Q: The target is an OsmC/Ohr family protein from Enterococcus, possibly a single domain of it: MELISSEKGFELVHQSGNWVLKKEIGFSPVEMLVASIGACGAYVYEKILTNSHIDFTIEKVDISYERTEEKQAKPLSSVAITFSIKVAEEKQGKAERALKLIGNNCPVIQSLDPEITVVENVIFV

The starting design is a 63-residue minibinder: PEEIIEALIEAIVEELVRLFEENFPDPPNQDDIELLVDFFASQIGDPDVRERIYERMKERVRP

In silico complex, binder last:
């Protein structure tokens, strides 16, 4: 994994195209961390639902976050992941309870400072 | 033999009880038990063994 410096900012090198890690042109470093949290949560959620034989379609994943003003660096303080999914009505209760398995089984979430609050939500569409 | 199978089931259930308490701190729900067994014991293909594990989990995590 390699970062290079260009007039656009730092770029994550990838054979299918570099990713610009600068706000407004691409995503900032904090935004990339938040995206990795959301994606990891989504993949774990999919695995849980698949293993429980719940047919699903994830229509989108909304991710919001907050940074604390209590420290000069303004570190990440909270992340909220909201899954909008299609699931049969009789399975929706179980799919909602499945959210409880995400946090302890997501490597990205488990790598975070435990002071960072991560919350998972589901909306049935 | 059955004695060996029962010993293996008991060992699996002991680990699953630990994992259950880590993931579901609230009072037991049947869906929670099924979700846990399906997620952590997905590689156990024998339906009879899976059912015995599920029933032992229900006994161990009763409120």
């Amino acid at each position: 994994m390699e970062l290079i410096s260009s007039e656009k900012g730092f770029e994550l090198v990838h054979q299918s195209g570099n990713w610009v890690l600068k706000k407004e042109i691409g995503f900032s470093p904090v935004e990339m961390l938040v995206a990795s949290i959301g994606a990891c949560g989504a993949y774990v959620y999919e695995k849980i639902l698949t293993n429980s034989h719940i047919d699903f379609t994830i229509e989108k994943v909304d991710i919001s976050y907050e940074r604390t003003e209590e420290k000069q660096a303004k570190p990440l303080s909270s992340v909220a992941i909201t899954f909008s999914i299609k699931v049969a009505e009789e399975k929706q209760g179980k799919a909602e309870r499945a959210l409880k398995l995400i946090g302890n089984n997501c490597p990205v979430i488990q790598s975070l400072d435990p002071e960072i609050t991560v919350v998972e939500n589901v909306i049935f569409v | 033999p059955e004695e060996i199978i029962e010993a293996l089931i008991e060992a699996i259930v002991e680990e699953l009880v630990r994992l259950f308490e880590e993931n579901f701190p609230d009072p037991p729900n049947q869906d929670d038990i099924e979700l846990l067994v399906d997620f952590f014991a997905s590689q156990i293909g024998d339906p009879d063994v899976r059912e015995r594990i599920y029933e032992r989990m229900k006994e161990r995590v009763r409120p």

How does it sit on the target?

A: All structures and binding effects discussed here are computed, not measured. The binder's second helix supplies much of the interface. Its Leu35 rests against target Lys94, Arg97 and Ala98, and its Phe39 against target Lys47, Ile48 and Asn105. Binder Asp32 and Glu34 form salt bridges with target Arg97 and Lys94 respectively, while Asp31 leans on that lysine and Asp38 hydrogen-bonds to target Ser52.

From the binder's first helix, Glu22 and Asn23 reach target Leu101, Asn104 and Asn105. In the connecting loop, Phe24 covers target Lys100 and Leu101, Asp26 pairs with that lysine, and Asn29 meets target Arg97.

Q: Would I regret ordering the binder mutations Phe24→His + Asp31→Ser + Phe39→Leu?

A: Probably; predicted binding gets worse. The variant has no reliable pose, so its contacts are unknown. Both phenylalanines offer broad nonpolar faces that the replacements may not match, though losing Asp31 beside target Lys94 could also matter.

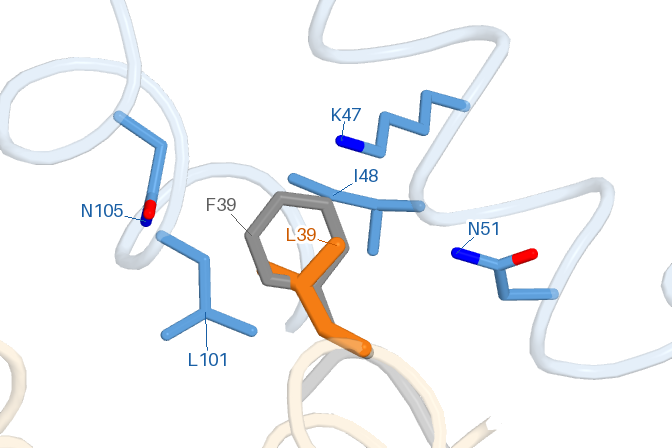
Phe39→Leu near target Lys47, Ile48 and Asn105, with the old side chain gray, the new one orange and target residues blue. In every panel, a dashed line is a polar contact in that particular model; the discussion ignores those that don't recur across predictions.

Q: How would you classify Asp26→Trp + Asp32→Leu + Leu35→Trp + Asp38→Leu: enhancing, neutral or detrimental?

A: Strongly detrimental to predicted affinity, with no dependable placement. The mutations remove the acids that pair with target Lys100, Arg97 and Ser52, and put a bulky ring at binder position 35. Lost polar pairing and crowding are both plausible causes.

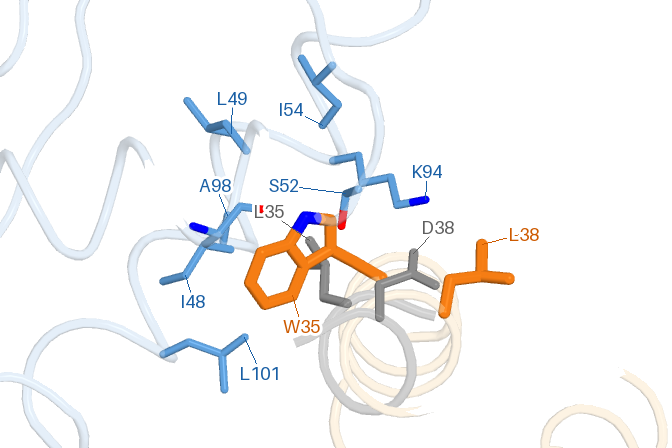
Leu35→Trp + Asp38→Leu laid onto the earlier pose, near target Ile48, Ser52, Lys94 and Ala98.

Q: Would Asp26→Lys + Asp32→Glu + Leu35→His + Leu36→Ile be a gain or a loss for binding?

A: A large predicted loss. Where this variant sits is uncertain, but lysine at binder position 26 could repel target Lys100, and polar histidine may suit the patch around target Ala98 less well than leucine does.

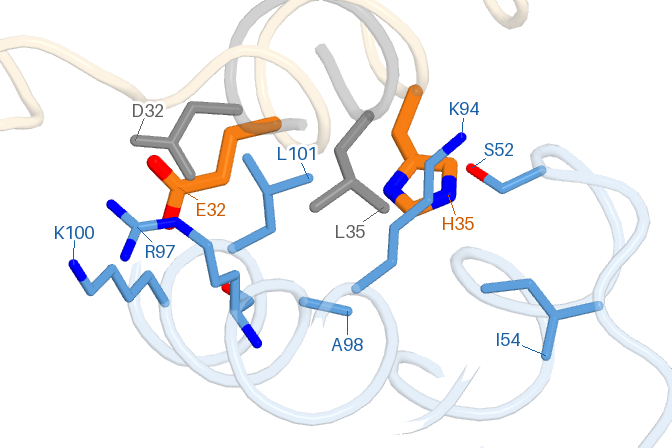
Leu35→His + Asp32→Glu superimposed on the earlier pose, with target Lys94, Arg97 and Ala98.

Q: Is Pro27→Glu + Asn29→Ile + Phe40→Tyr an order I'd regret?

A: No, it improves predicted binding and becomes the baseline. Binder Phe40 only grazes target Leu101 and Asn105, whereas tyrosine lies against Asn105 and hydrogen-bonds to it, a sensible match for an amide. Ile29 keeps the contact with target Arg97, which Glu27 now brushes. Binder Asn23 switches its hydrogen bond from target Asn105 to Asn104, and Asp38 loses its bond to target Ser52. The tyrosine is an appealing explanation, but its effect is not isolated.

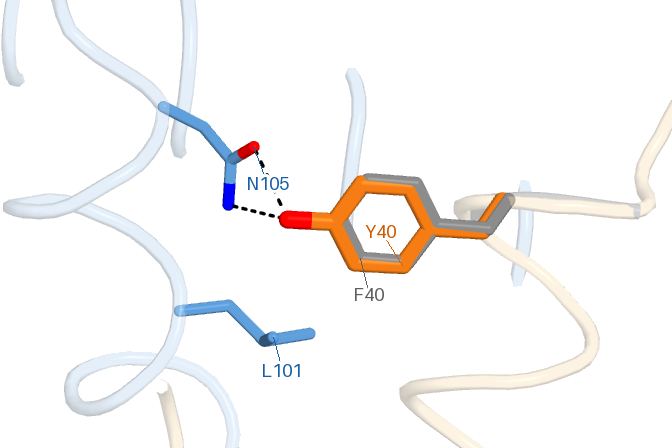
Phe40→Tyr beside target Leu101 and Asn105.

Q: Is Glu27→Asn + Gln30→Glu + Glu55→Leu enhancing, neutral or detrimental?

A: Enhancing, by prediction, and all three carry forward. Binder position 27 goes from a glancing contact with target Arg97 to a backbone hydrogen bond, which may steady the loop. The other two positions have no lasting target contact before or after.

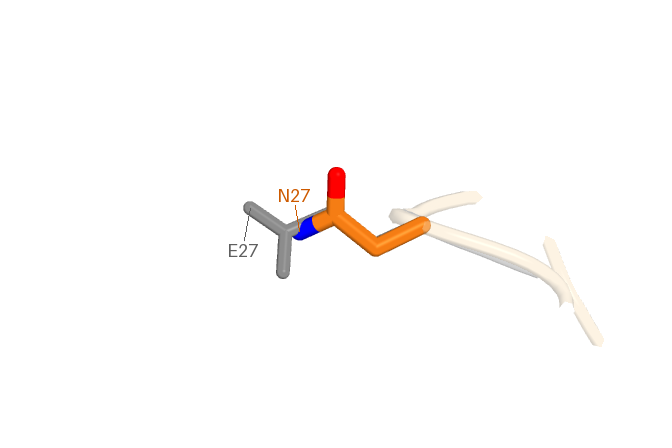
Glu27→Asn, with no target residue close enough to draw.

Q: Gain or loss for Asn27→Glu + Leu35→Tyr + Asp38→Tyr?

A: A large computed loss, without a trustworthy pose. Two big rings may crowd the surface that Leu35 and Asp38 occupy around target Ala98 and Ser52. The loop's backbone bond to target Arg97 may also be lost.

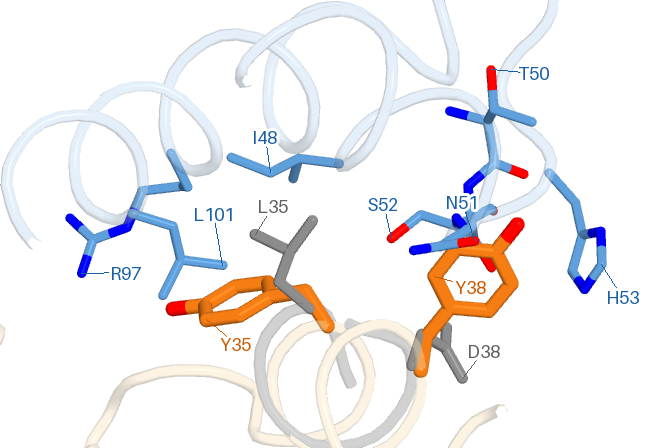
Leu35→Tyr + Asp38→Tyr laid onto the earlier pose, near target Ile48, Asn51, Ser52 and Arg97.

Q: Would I be sorry to order Glu22→Gln + Ile29→Gln + Asp32→Asn + Tyr40→Ser?

A: Probably; modelled binding is far worse, and the placement is unresolved. Asparagine lacks the charge that Asp32 offers target Arg97, and serine is probably too short to reach target Asn105 as Tyr40 does.

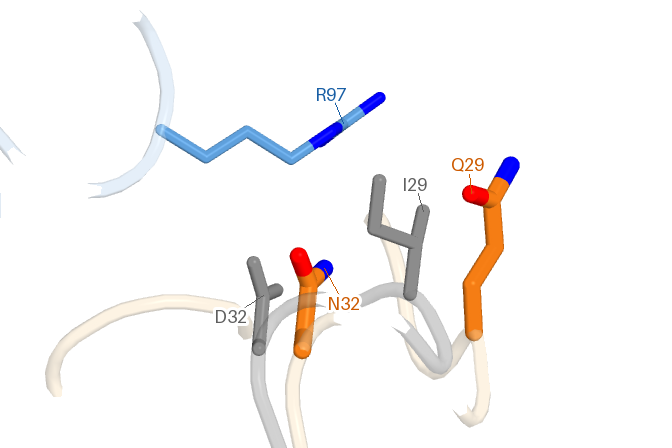
Asp32→Asn + Ile29→Gln beside target Arg97.

Q: How does Glu22→Gly + Ile29→Lys + Asp38→Ala rate for affinity?

A: Detrimental in the prediction. Gly22 retains only a faint contact with target Asn104, and Ala38 merely skims target Asn51 and Ser52, so packing thins at both sites. Lys29 still lies against target Arg97, but brings like charges together, which may add a penalty.

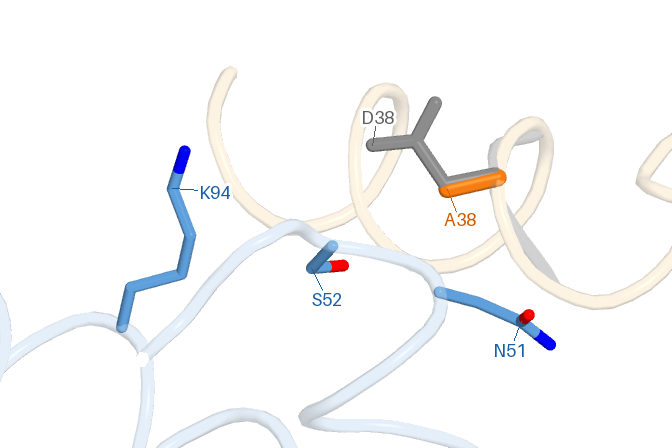
Asp38→Ala with target Asn51, Ser52 and Lys94.

Q: Does binding gain or lose from Ile29→Trp + Phe39→Thr?

A: It is predicted to lose heavily. Thr39 meets target Leu101 but gives up the ring's contacts with Lys47, Ile48 and Asn105. Trp29 keeps target Arg97 and adds Gly93. A small polar residue probably cannot fill the phenylalanine's place, although the tryptophan may carry its own cost.

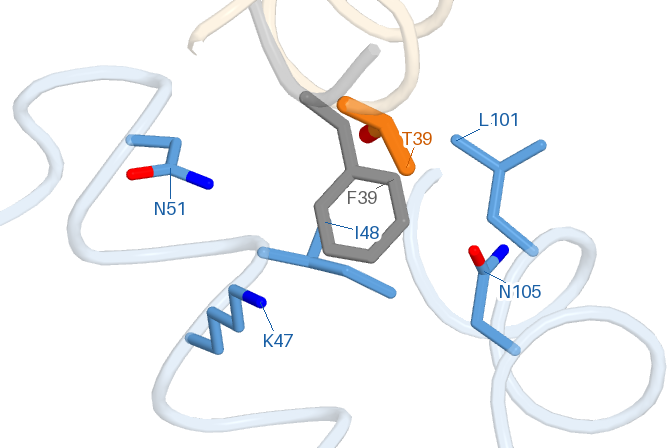
Phe39→Thr among target Lys47, Ile48, Leu101 and Asn105.

Q: Would I regret choosing Ile29→Val + Asp31→Ala + Asp32→Gly?

A: Probably; expected binding falls sharply, and no convincing pose emerges. The acids facing target Lys94 and Arg97 both disappear, valine offers that arginine less surface, and glycine may loosen the binder's second helix.

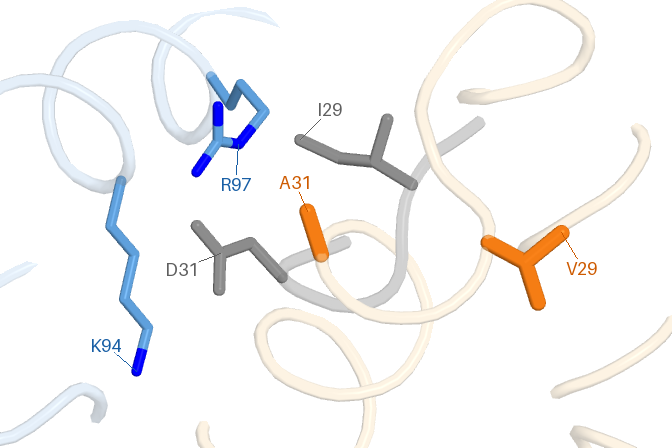
Asp31→Ala + Ile29→Val near target Lys94 and Arg97.

Q: Enhancing, neutral or detrimental: Leu36→Thr + Ser42→Pro?

A: Enhancing, as computed, so this is the new baseline. The contacts do not explain why. Thr36 drops a faint contact with target Leu101, and Pro42 grazes target Asn51 just as serine does. Binder Asn23 also loses its packing against target Asn104, and Asn27 its backbone bond to target Arg97.

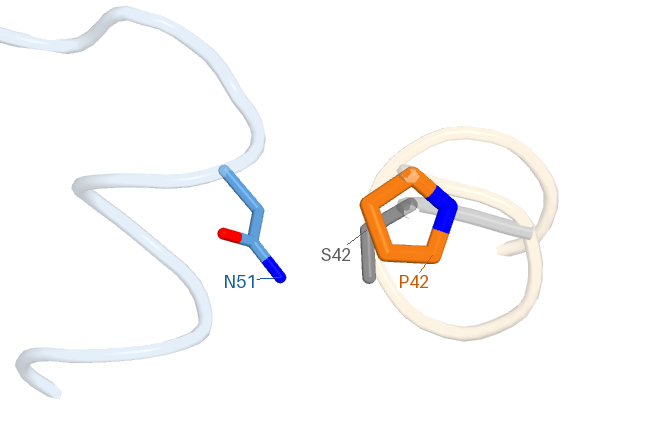
Ser42→Pro beside target Asn51.

Q: Would Glu22→Gln + Ile29→Met + Glu34→Asp + Leu35→Phe be a gain or a loss?

A: A large modelled loss, despite added contacts. Phe35 keeps leucine's partners and also reaches target Ile48 and Ser52, while Gln22 makes a backbone bond to target Asn104. However, the shorter Asp34 loses the salt bridge to target Lys94, and binder Asp38 no longer rests on Ser52. The ring may be displacing a useful neighbour.

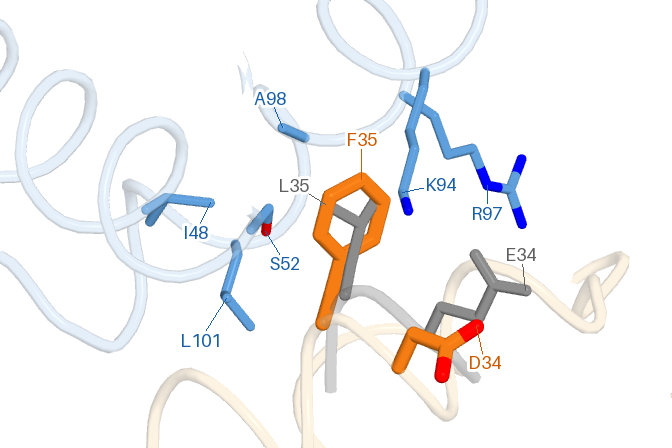
Leu35→Phe + Glu34→Asp with target Ile48, Ser52, Lys94, Arg97 and Ala98.

Q: Binding-wise, would I regret Pro1→Gly + Glu2→Gln + Leu8→Glu + Phe24→Tyr?

A: No, predicted binding improves, and all four join the baseline. Tyr24 preserves the ring's packing against target Lys100 and Leu101 and adds a hydrogen bond to the backbone of target Arg97. Binder Asp38 also regains its bond to target Ser52. The other mutations make no steady target contact, so the added hydroxyl is a plausible, unproven contributor.

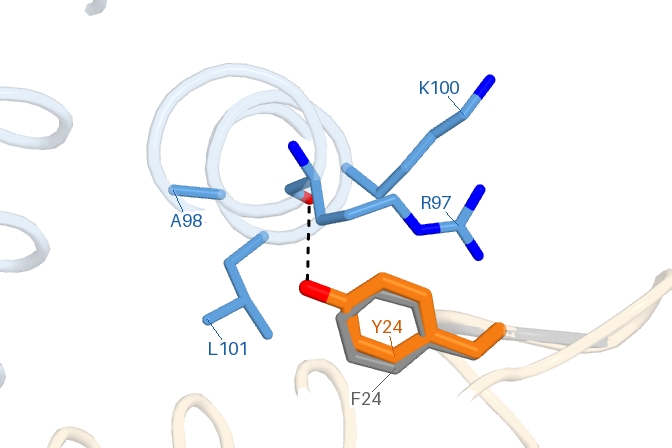
Phe24→Tyr near target Arg97, Ala98, Lys100 and Leu101.

Q: How would you class Asp26→Val + Gly45→Thr + Tyr54→Phe + Pro63→Leu?

A: As enhancing predicted affinity, and the set carries forward. Binder Asp26 has by now lost its original salt bridge, so there is no pairing to sacrifice. Valine only brushes target Arg97, and the other positions have no stable target contact, leaving the gain largely unexplained.

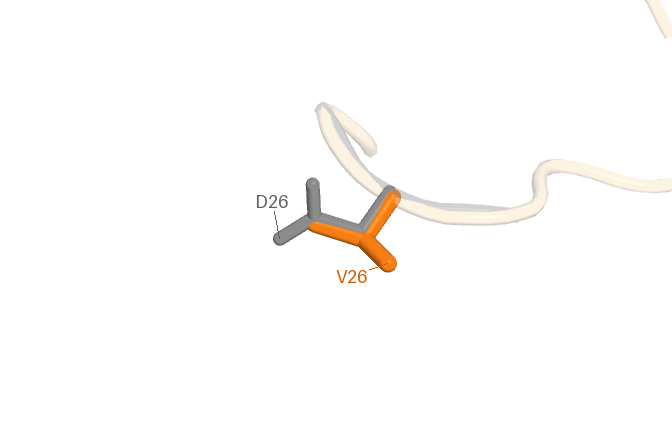
Asp26→Val, with no target residue near enough to be shown.

Q: Is Val26→Leu + Ile29→Met + Phe39→Val a gain or a loss?

A: A predicted loss. The two loop positions keep much the same contacts with target Arg97. Val39 holds target Ile48 and picks up Leu101, but loses Lys47 and Asn105, suggesting that being nonpolar is insufficient without the ring's reach.

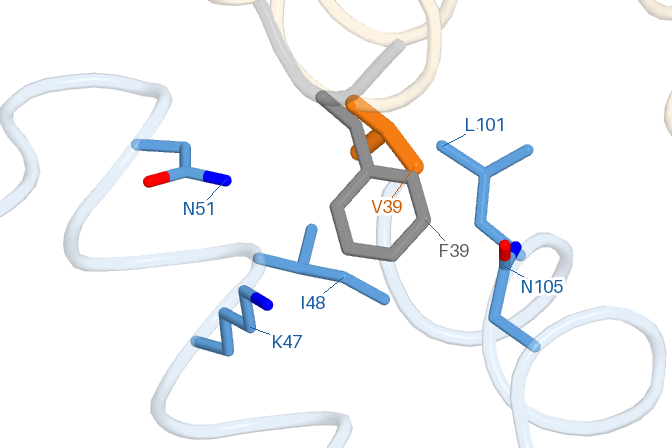
Phe39→Val among target Lys47, Ile48, Leu101 and Asn105.

Q: Would ordering Glu34→Phe + Leu35→Ser + Phe39→Gly + Pro42→Asn be cause for regret?

A: Probably; computed binding is much worse, with no settled pose. The variant removes the acid paired with target Lys94 and the nonpolar side chains covering target Ala98 and Ile48, which likely strips the second helix of much of its grip.

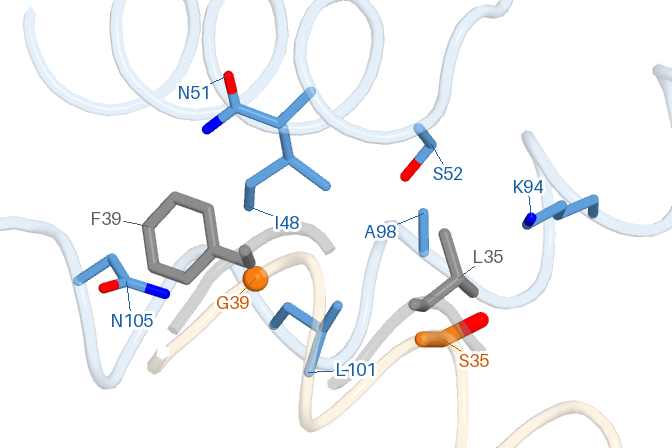
Leu35→Ser + Phe39→Gly near target Ile48, Lys94, Ala98 and Asn105.

Q: Is Asn27→Gly + Asp38→Gly + Ile44→Val + Asp48→Ala enhancing, neutral or detrimental?

A: Strongly detrimental, as modelled. Gly38 loses the hydrogen bond and packing with target Ser52 and only skims Asn51. Binder Ile29 comes away from target Arg97, although Tyr24 and Val26 gain contacts there. Added flexibility from the glycines may contribute; binder positions 44 and 48 have no steady target contact either way.

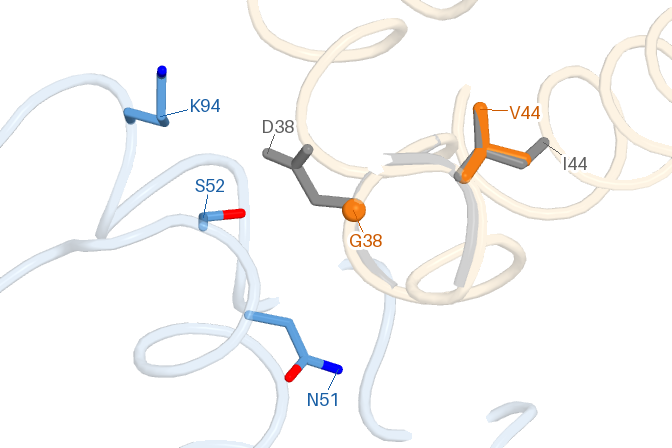
Asp38→Gly + Ile44→Val with target Asn51, Ser52 and Lys94.

Q: Would binding gain or lose with Asp31→Glu + Asp32→Arg + Leu35→Ile?

A: A large loss is predicted, and the variant cannot be placed reliably. Arginine replaces the acid paired with target Arg97, probably turning attraction into repulsion. The longer Glu31 and differently branched Ile35 could also disturb the fit around target Lys94.

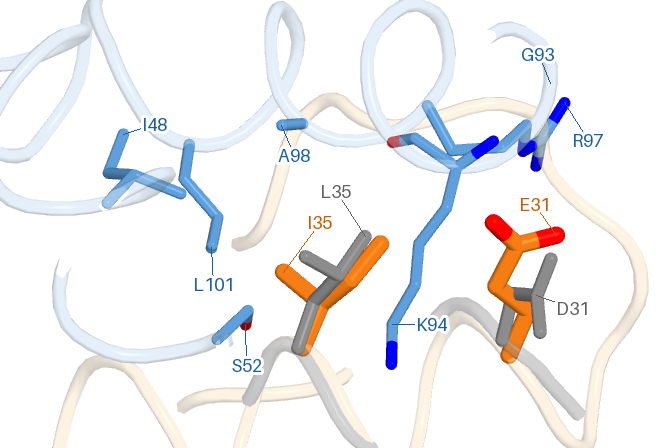
Leu35→Ile + Asp31→Glu overlaid on the earlier pose, near target Lys94, Arg97 and Ala98.

Q: Which design comes out best overall?

A: The baseline that takes in Asp26→Val + Gly45→Thr + Tyr54→Phe + Pro63→Leu. Relative to the start, it also carries Pro1→Gly + Glu2→Gln + Leu8→Glu + Phe24→Tyr + Pro27→Asn + Asn29→Ile + Gln30→Glu + Leu36→Thr + Phe40→Tyr + Ser42→Pro + Glu55→Leu. It is predicted to bind far better than the starting design, with a confidently modelled interface.

Its sequence is: GQEIIEAEIEAIVEELVRLFEENYPVNPIEDDIELTVDFYAPQITDPDVRERIFLRMKERVRL

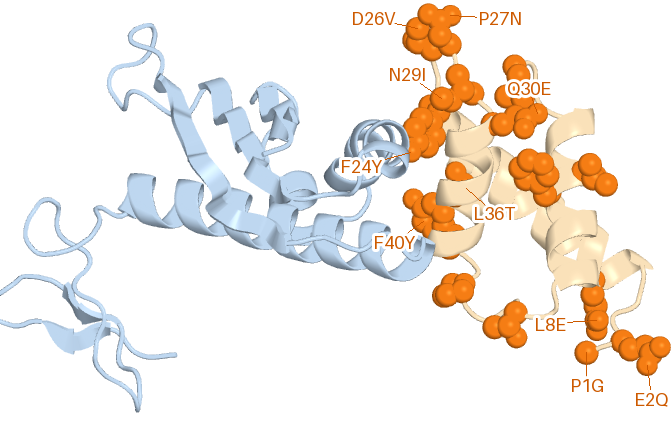
The final complex, with the target pale blue, the binder pale orange and side chains that differ from the start as orange spheres.

Q: What does this target want from a binder?

A: The predictions favor a closely fitted nonpolar core bordered by acids. On the binder, that means leucine at 35 against target Lys94, Arg97 and Ala98, and phenylalanine at 39 spanning target Lys47, Ile48 and Asn105. Around them, Asp32 and Ile29 engage target Arg97, Asp31 and Glu34 meet target Lys94, and Asp38 bonds to target Ser52.

They also favor tyrosines at binder positions 24 and 40, which combine packing on target Leu101 with hydrogen bonds, while Glu22 and Asn23 stay against target Asn104.

They disfavor variants that replace Leu35, shrink Phe39, or remove or resize the second helix's interface acids, even when new contacts appear. Because every variant combines mutations, these preferences are inferred from recurring patterns, and no single mutation's effect is established.